Q: The target is the bacterial addiction module toxin RelE: MLEILYYPEGSRGPVREYLDRLAKDRPKAFARLALDLEVLAAEGGRSQQITVRPLGSKLWELKREYDGIQYRLFFGIRRGIVWLLHNLEKKSAKTPKDDLELARKRLKEVMRQ

The starting minibinder is: NAYPFTDFQRLLVRKVPEKLEEALREAAASGGDDSESSREALTDRVIDEVVDEFLAELREAQQ

Here is the predicted structure of the unmutated complex.
Amino acid sequence: MLEILYYPEGSRGPVREYLDRLAKDRPKAFARLALDLEVLAAEGGRSQQITVRPLGSKLWELKREYDGIQYRLFFGIRRGIVWLLHNLEKKSAKTPKDDLELARKRLKEVMRQ
Amino acid sequence: NAYPFTDFQRLLVRKVPEKLEEALREAAASGGDDSESSREALTDRVIDEVVDEFLAELREAQQ
């Protein structure tokens, strides 16, 4: 089972703060993401129970749709750790360039640890 | 004021699989449909029930 850690240092950071707010504001959406993350930790990025896709350069995206909103979590896997790097809520099928660049920058930072 | 993220996450991971297995057993015993869409509907219902129970317990603890 993979461990889930939050950019930049493992337990706190922008994705963790986002999920804390989501748990408070939209708890049913949070529940679905939390369960998706449990599946990701148990089955990895090749799971058929969750919607994940590679974005190149070891970067991945988990997508969850609930109640008309698409939730996207960007992550990388290194040494048995899933690093949650960035998130967004967008209807666009393409990942916006700025969000992709940020996720890649953060991935490089955690890979150098 | 800290929202109980860790307790909520742990409850979801434990309770949802348990309740989903119960719901699937009950559906099978009643001659229910085992399609993918029926399983998705049961899963959605179970998740919402677990969330609603947690929120109810949270409100009681804050009284």
């Amino acid at each position: 089972m993979l461990e889930i850690l939050y950019y930049p240092e493992g337990s706190r950071g922008p994705v963790r703060e986002y999920l804390d707010r989501l748990a408070k504001d939209r708890p049913k959406a949070f529940a679905r993401l939390a369960l998706d993350l449990e599946v990701l930790a148990a089955e990895g990025g090749r799971s058929q129970q969750i919607t994940v896709r590679p974005l190149g350069s070891k970067l991945w995206e988990l997508k969850r749709e609930y109640d008309g909103i698409q939730y996207r979590l960007f992550f990388g896997i290194r040494r048995g750790i899933v690093w949650l790097l960035h998130n967004l809520e967008k209807k666009s099928a393409k990942t916006p360039k700025d969000d992709l660049e940020l996720a890649r920058k953060r991935l490089k930072e955690v890979m150098r640890q | 004021n800290a929202y109980p993220f860790t307790d909520f996450q742990r409850l979801l991971v434990r309770k949802v699989p348990e309740k989903l297995e119960e719901a699937l057993r009950e559906a099978a015993a009643s001659g229910g449909d085992d399609s993918e869409s029926s399983r998705e509907a049961l899963t959605d219902r179970v998740i919402d029930e677990v969330v609603d129970e947690f929120l109810a317990e949270l409100r009681e603890a804050q009284q």

A: All structures and effects of edits here are inferred from predictions of the interface, not from measurements.

Q: What does Y3M/F5D do to the binder?

A: Predicted binding is greatly reduced. Binder Y3 starts against target A23 and K24, hydrogen bonding to the A23 backbone, while F5, in the same loop, rests on target R16, L19, D20 and F30. The mutant cannot be placed reliably. Aspartate probably suits that partly oily patch poorly, especially beside D20, though the two edits are not separated.

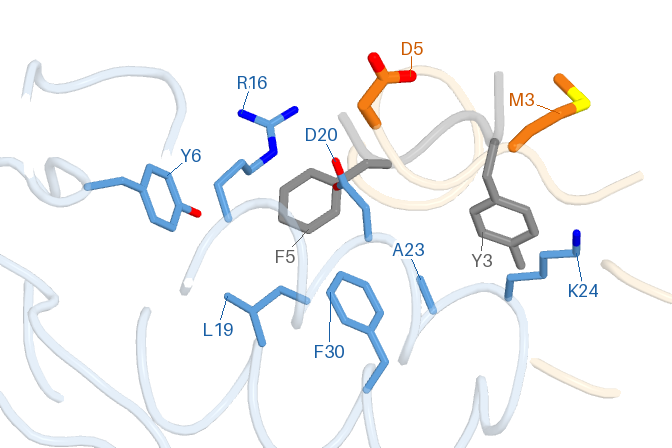
F5D and Y3M near target L19, A23 and F30, with old side chains gray, new ones orange and target residues blue. In every panel, a dashed line is a polar contact in that particular model; the discussion ignores those that don't recur across predictions.

Q: How about Y3R/L12R?

A: It scores far below the starting design, with no dependable binding position. L12, in the binder's first helix, originally meets target F30 and A31. Arginine would bring charge to that nonpolar spot and, at binder position 3, close to target K24; either could be costly.

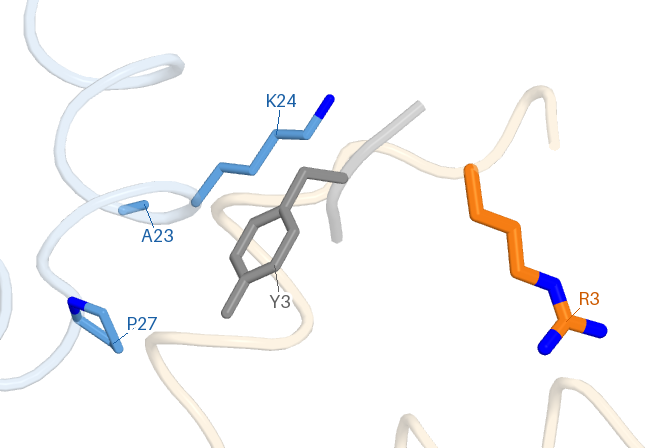
Y3R laid onto the earlier design's pose, beside target A23, K24 and P27.

Q: And F8I/V13I?

A: This mutant underperforms badly in silico, and its placement is uncertain. In the first helix, binder F8 lies against target P27 and F30, and V13 against target E38. Both positions stay hydrophobic, so the trouble may be shape or size.

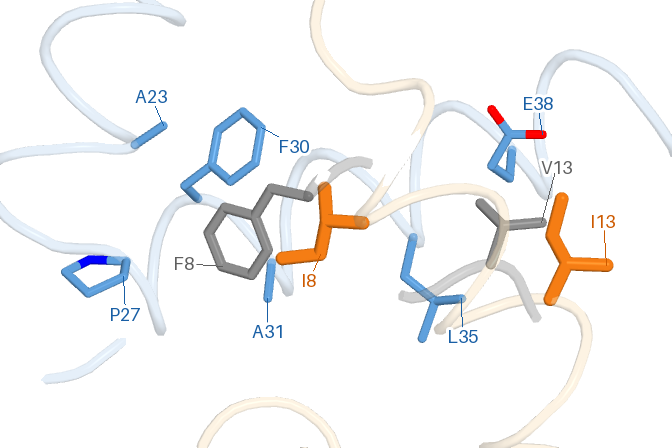
F8I and V13I with target P27, F30 and E38.

Q: What happens with F5D/L55V?

A: The predicted effect is strongly negative, again without a clear pose. Binder L55, in the second helix, only grazes target P27, so losing the well-packed F5 ring seems the likelier cause.

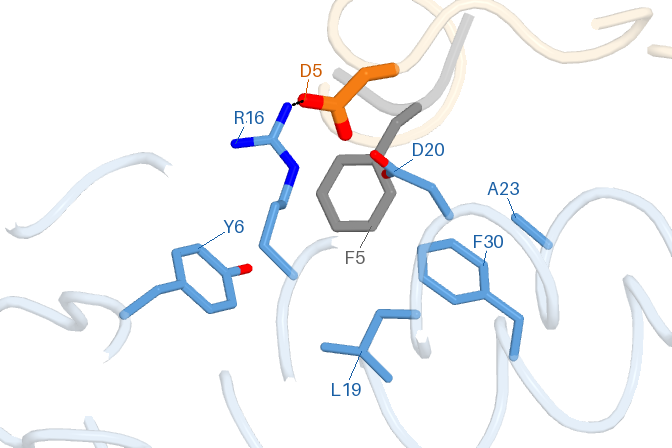
F5D among target R16, L19, D20 and F30.

Q: What about F8V/I47E?

A: It comes out far behind in the prediction, with no trustworthy new contacts. Valine removes the binder's ring from target P27 and F30. Second-helix I47 sits against target R32 and L35, where glutamate might complement the arginine but would offer the leucine little.

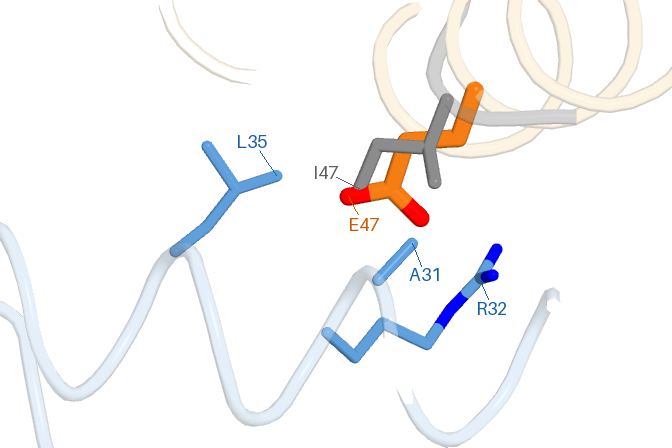
I47E laid onto the earlier design's pose, near target A31, R32 and L35.

Q: How does Y3M/P17R fare?

A: It outperforms the starting design in silico and becomes the current lead. The pose shifts: binder M3 nestles against target I4 and L37 instead of A23 and K24. In the first helix, R17 forms a salt bridge with target E38, where proline had no lasting contact. Binder P4 gains packing and a backbone hydrogen bond with target Y6, while F5 trades target R16, L19 and D20 for A34. Both the hydrophobic fit and the charge pair plausibly help.

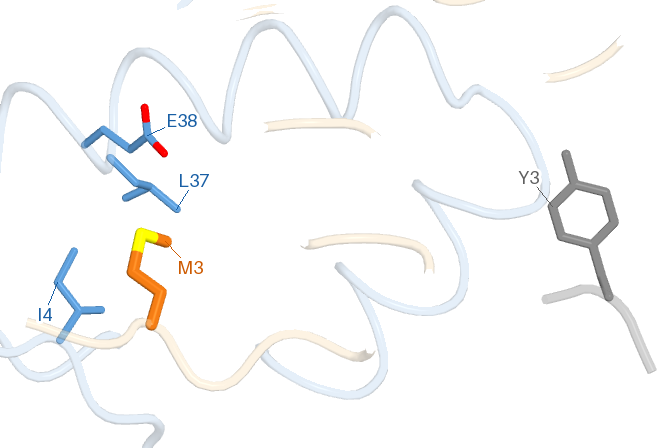
Y3M with target I4, L37 and E38, the old binder laid onto the new pose.

Q: What does N1Y/V51D do on that background?

A: Predicted binding is reduced. At the binder's tip, N1 brushes target E3, and tyrosine finds no steady partner. Second-helix V51 rests on target P27 and K28, whereas aspartate only skims K28. Binder D48 and D52 also lose their salt bridges to that lysine, suggesting that nonpolar packing serves here better than another acid.

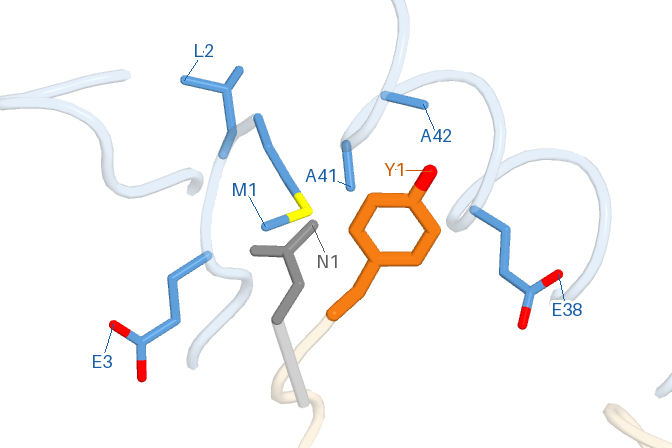
N1Y near target M1, L2 and E3.

Q: And T43D/I47T, in the second helix?

A: The mutant scores far below the current lead. Binder position 43 nearly loses its contact with target R32, and position 47 keeps R32 but lets go of target K28 and L35. Binder D44 gains a salt bridge to R32, which apparently cannot make up for the lost packing.

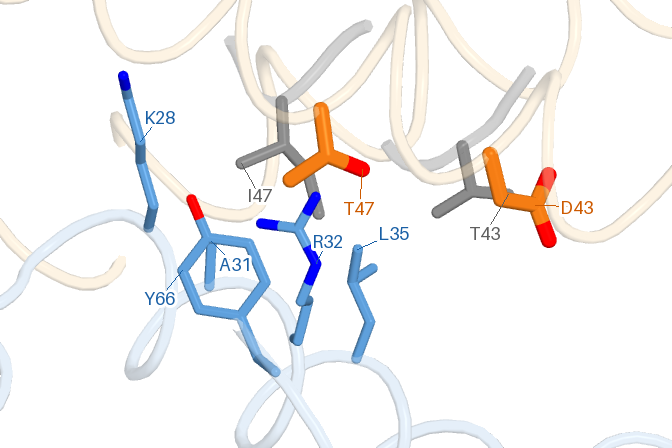
I47T and T43D facing target K28, R32 and L35.

Q: What comes of P4W/T43W?

A: It falls far behind in the prediction. Binder W4 meets target L37 but gives up proline's packing against target Y6 and its backbone hydrogen bonds to Y6 and R16. Binder W43 keeps target R32 and adds L35. The lost bonds or the added bulk could be responsible.

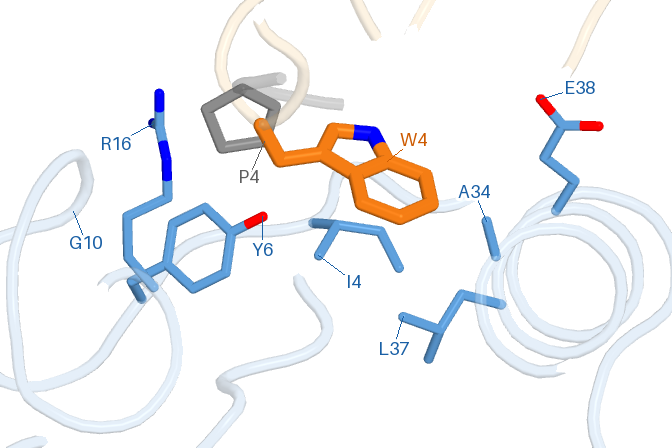
P4W near target Y6, R16 and L37.

Q: How about D44A/D48N?

A: Predicted binding is essentially unchanged, so the current lead stays. In the binder's second helix, alanine drops the contact with target Y66, and N48 replaces the salt bridge to target K28 with a hydrogen bond. Binder P4 also loses its bond to target Y6. Neither acid appears essential.

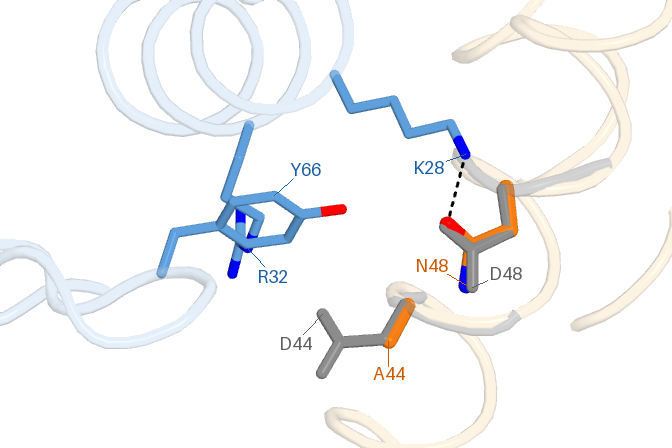
D48N and D44A with target K28, R32 and Y66.

Q: What about L12R/D48P?

A: It underperforms severely in silico, leaving no credible pose. Binder L12 now only brushes target P27 and F30, but arginine may still be unwelcome there. Proline removes the charge that pairs with target K28 and could also distort the binder's second helix.

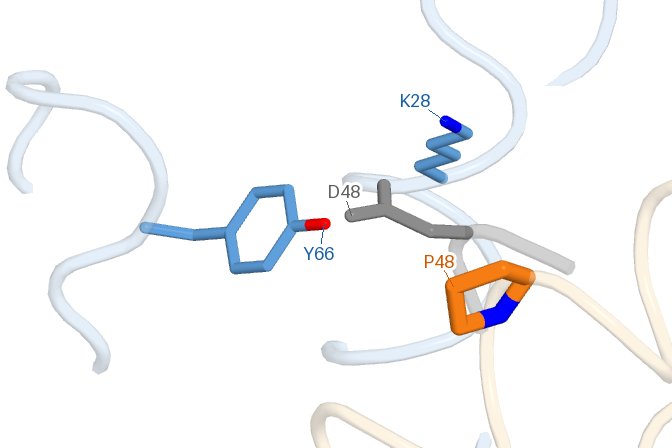
D48P beside target K28 and Y66.

Q: And I47V/D48S?

A: It scores about level with the current lead and is not kept. Binder V47 retains target K28 but loses R32 and L35. Binder S48 touches and hydrogen bonds to K28, and D44 gains a salt bridge with target R32. Since valine is tolerated despite lost packing, the T43D/I47T result may owe more to threonine's polarity or to the edit at 43.

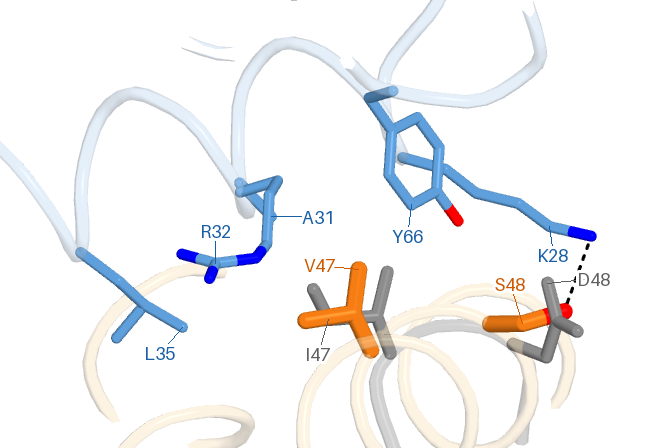
I47V and D48S with target K28, R32 and L35.

Q: What does F5W/D48N do?

A: The predicted effect is roughly neutral, and the current lead stands. Binder W5 covers target F30 and A34 as phenylalanine does, suggesting room for a larger ring, and N48 again hydrogen bonds to target K28. Binder F8 picks up target A23, while P4 loses its bond to target Y6.

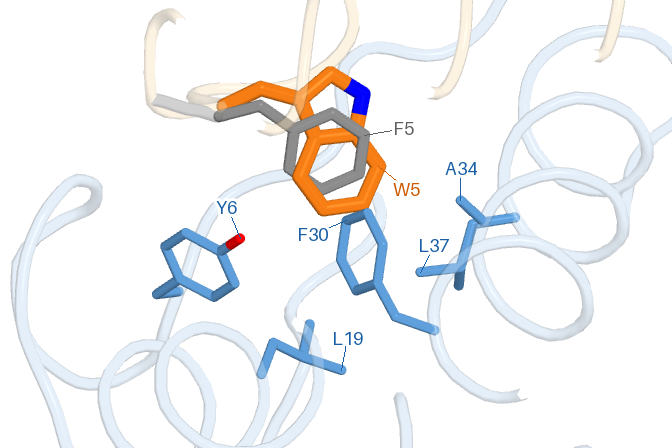
F5W near target F30 and A34.

Q: How does N1H/L20Y fare?

A: It comes out behind in the prediction. Binder N1 and first-helix L20 make only glancing contact with target E3 and L35, respectively, and neither replacement holds a contact. Such small changes do not explain the drop.

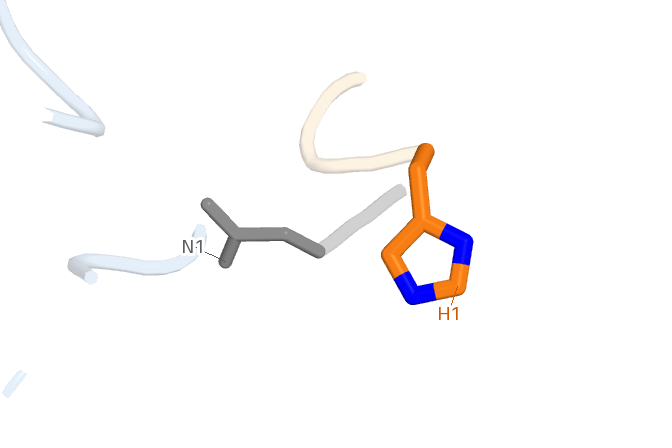
N1H, the old binder laid onto the new pose, with no target residue close enough to draw.

Q: What about P4W/F5W?

A: Predicted binding is about the same, so neither edit is carried forward. Binder W4 leans on target Y6 without the backbone hydrogen bonds, while W5 adds target R16 and L19. Binder M3 also reaches target E38, and Q9 hydrogen bonds to target R16, perhaps offsetting the loss. Tryptophan can therefore fit at position 4, which casts suspicion on T43W in the earlier pair.

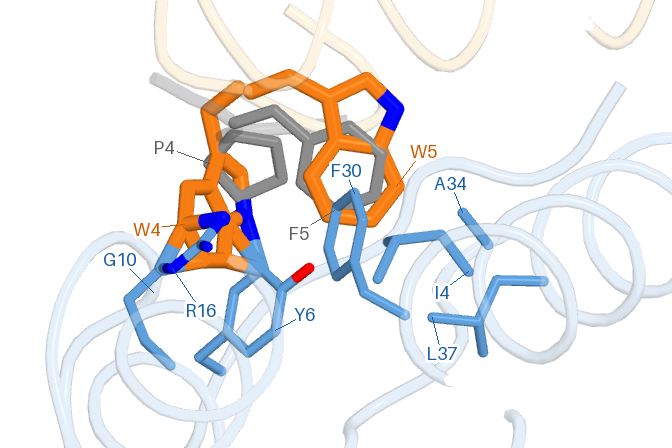
F5W and P4W among target Y6, R16, F30 and A34.

Q: And P4G/E36R?

A: Predicted binding is improved, making this the current lead. Binder G4 keeps the backbone hydrogen bond to target R16, while M3 takes over the one to target Y6 and touches E38; binder Q9 also bonds to R16. In the second helix, E36 had no stable partner, but R36 lies along target I50 and hydrogen bonds to T51, despite the like charge of target R64 nearby. Loop flexibility, arginine's reach or both may account for the gain.

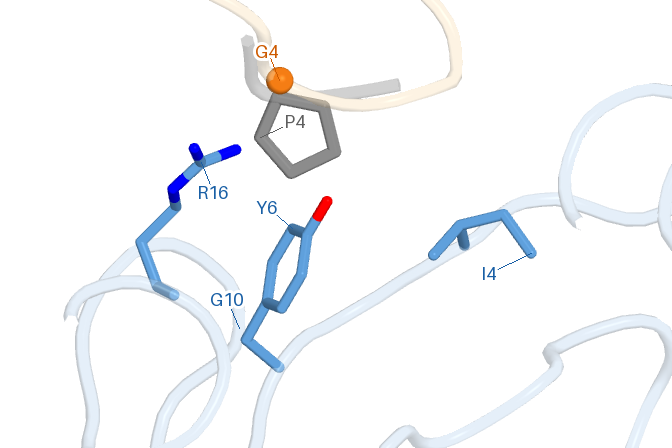
P4G near target I4, Y6 and R16.

Q: Which design is best overall?

A: The one carrying Y3M/P4G/P17R/E36R, which has a confidently modelled interface and far outperforms the start in silico: NAMGFTDFQRLLVRKVREKLEEALREAAASGGDDSRSSREALTDRVIDEVVDEFLAELREAQQ

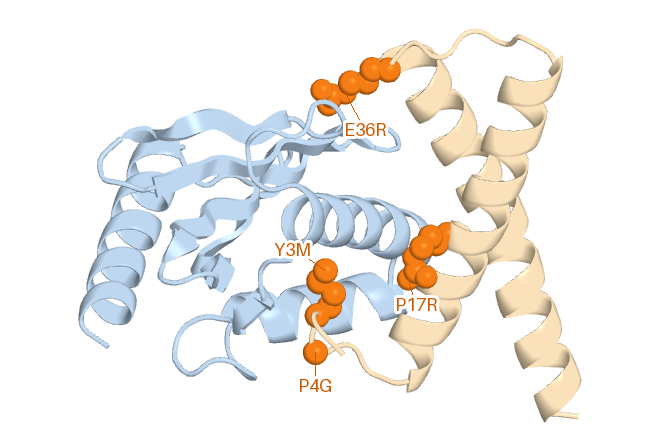
The whole final complex, with the target pale blue, the binder pale orange and side chains that differ from the start as orange spheres.

Q: What does this target want from a binder?

A: The predictions favor hydrophobic packing bordered by polar pairs, though paired edits leave individual roles inferred. In the binder's loop, that means methionine at 3 against target I4 and L37, glycine at 4 with its backbone bonded to target R16, and an aromatic ring at 5 over target F30 and A34. In the first helix, Q9 bonds to target R16 and D20, V13 shares the F30 patch, and arginine at 17 pairs with target E38.

Along the binder's second helix, they favor arginine at 36 reaching target I50 and T51, E40 paired with target R64, T43 against target R32, and nonpolar residues at 47 and 51 along the target helix from P27 to L35. Binder acids at 44, 48 and 52 pair with target R32 and K28, although 44 and 48 tolerate some neutral replacements.

The predictions disfavor mutants that put charge at binder positions 5, 12, 47 or 51, shrink F8, place aspartate or tryptophan at 43, or introduce proline at 48.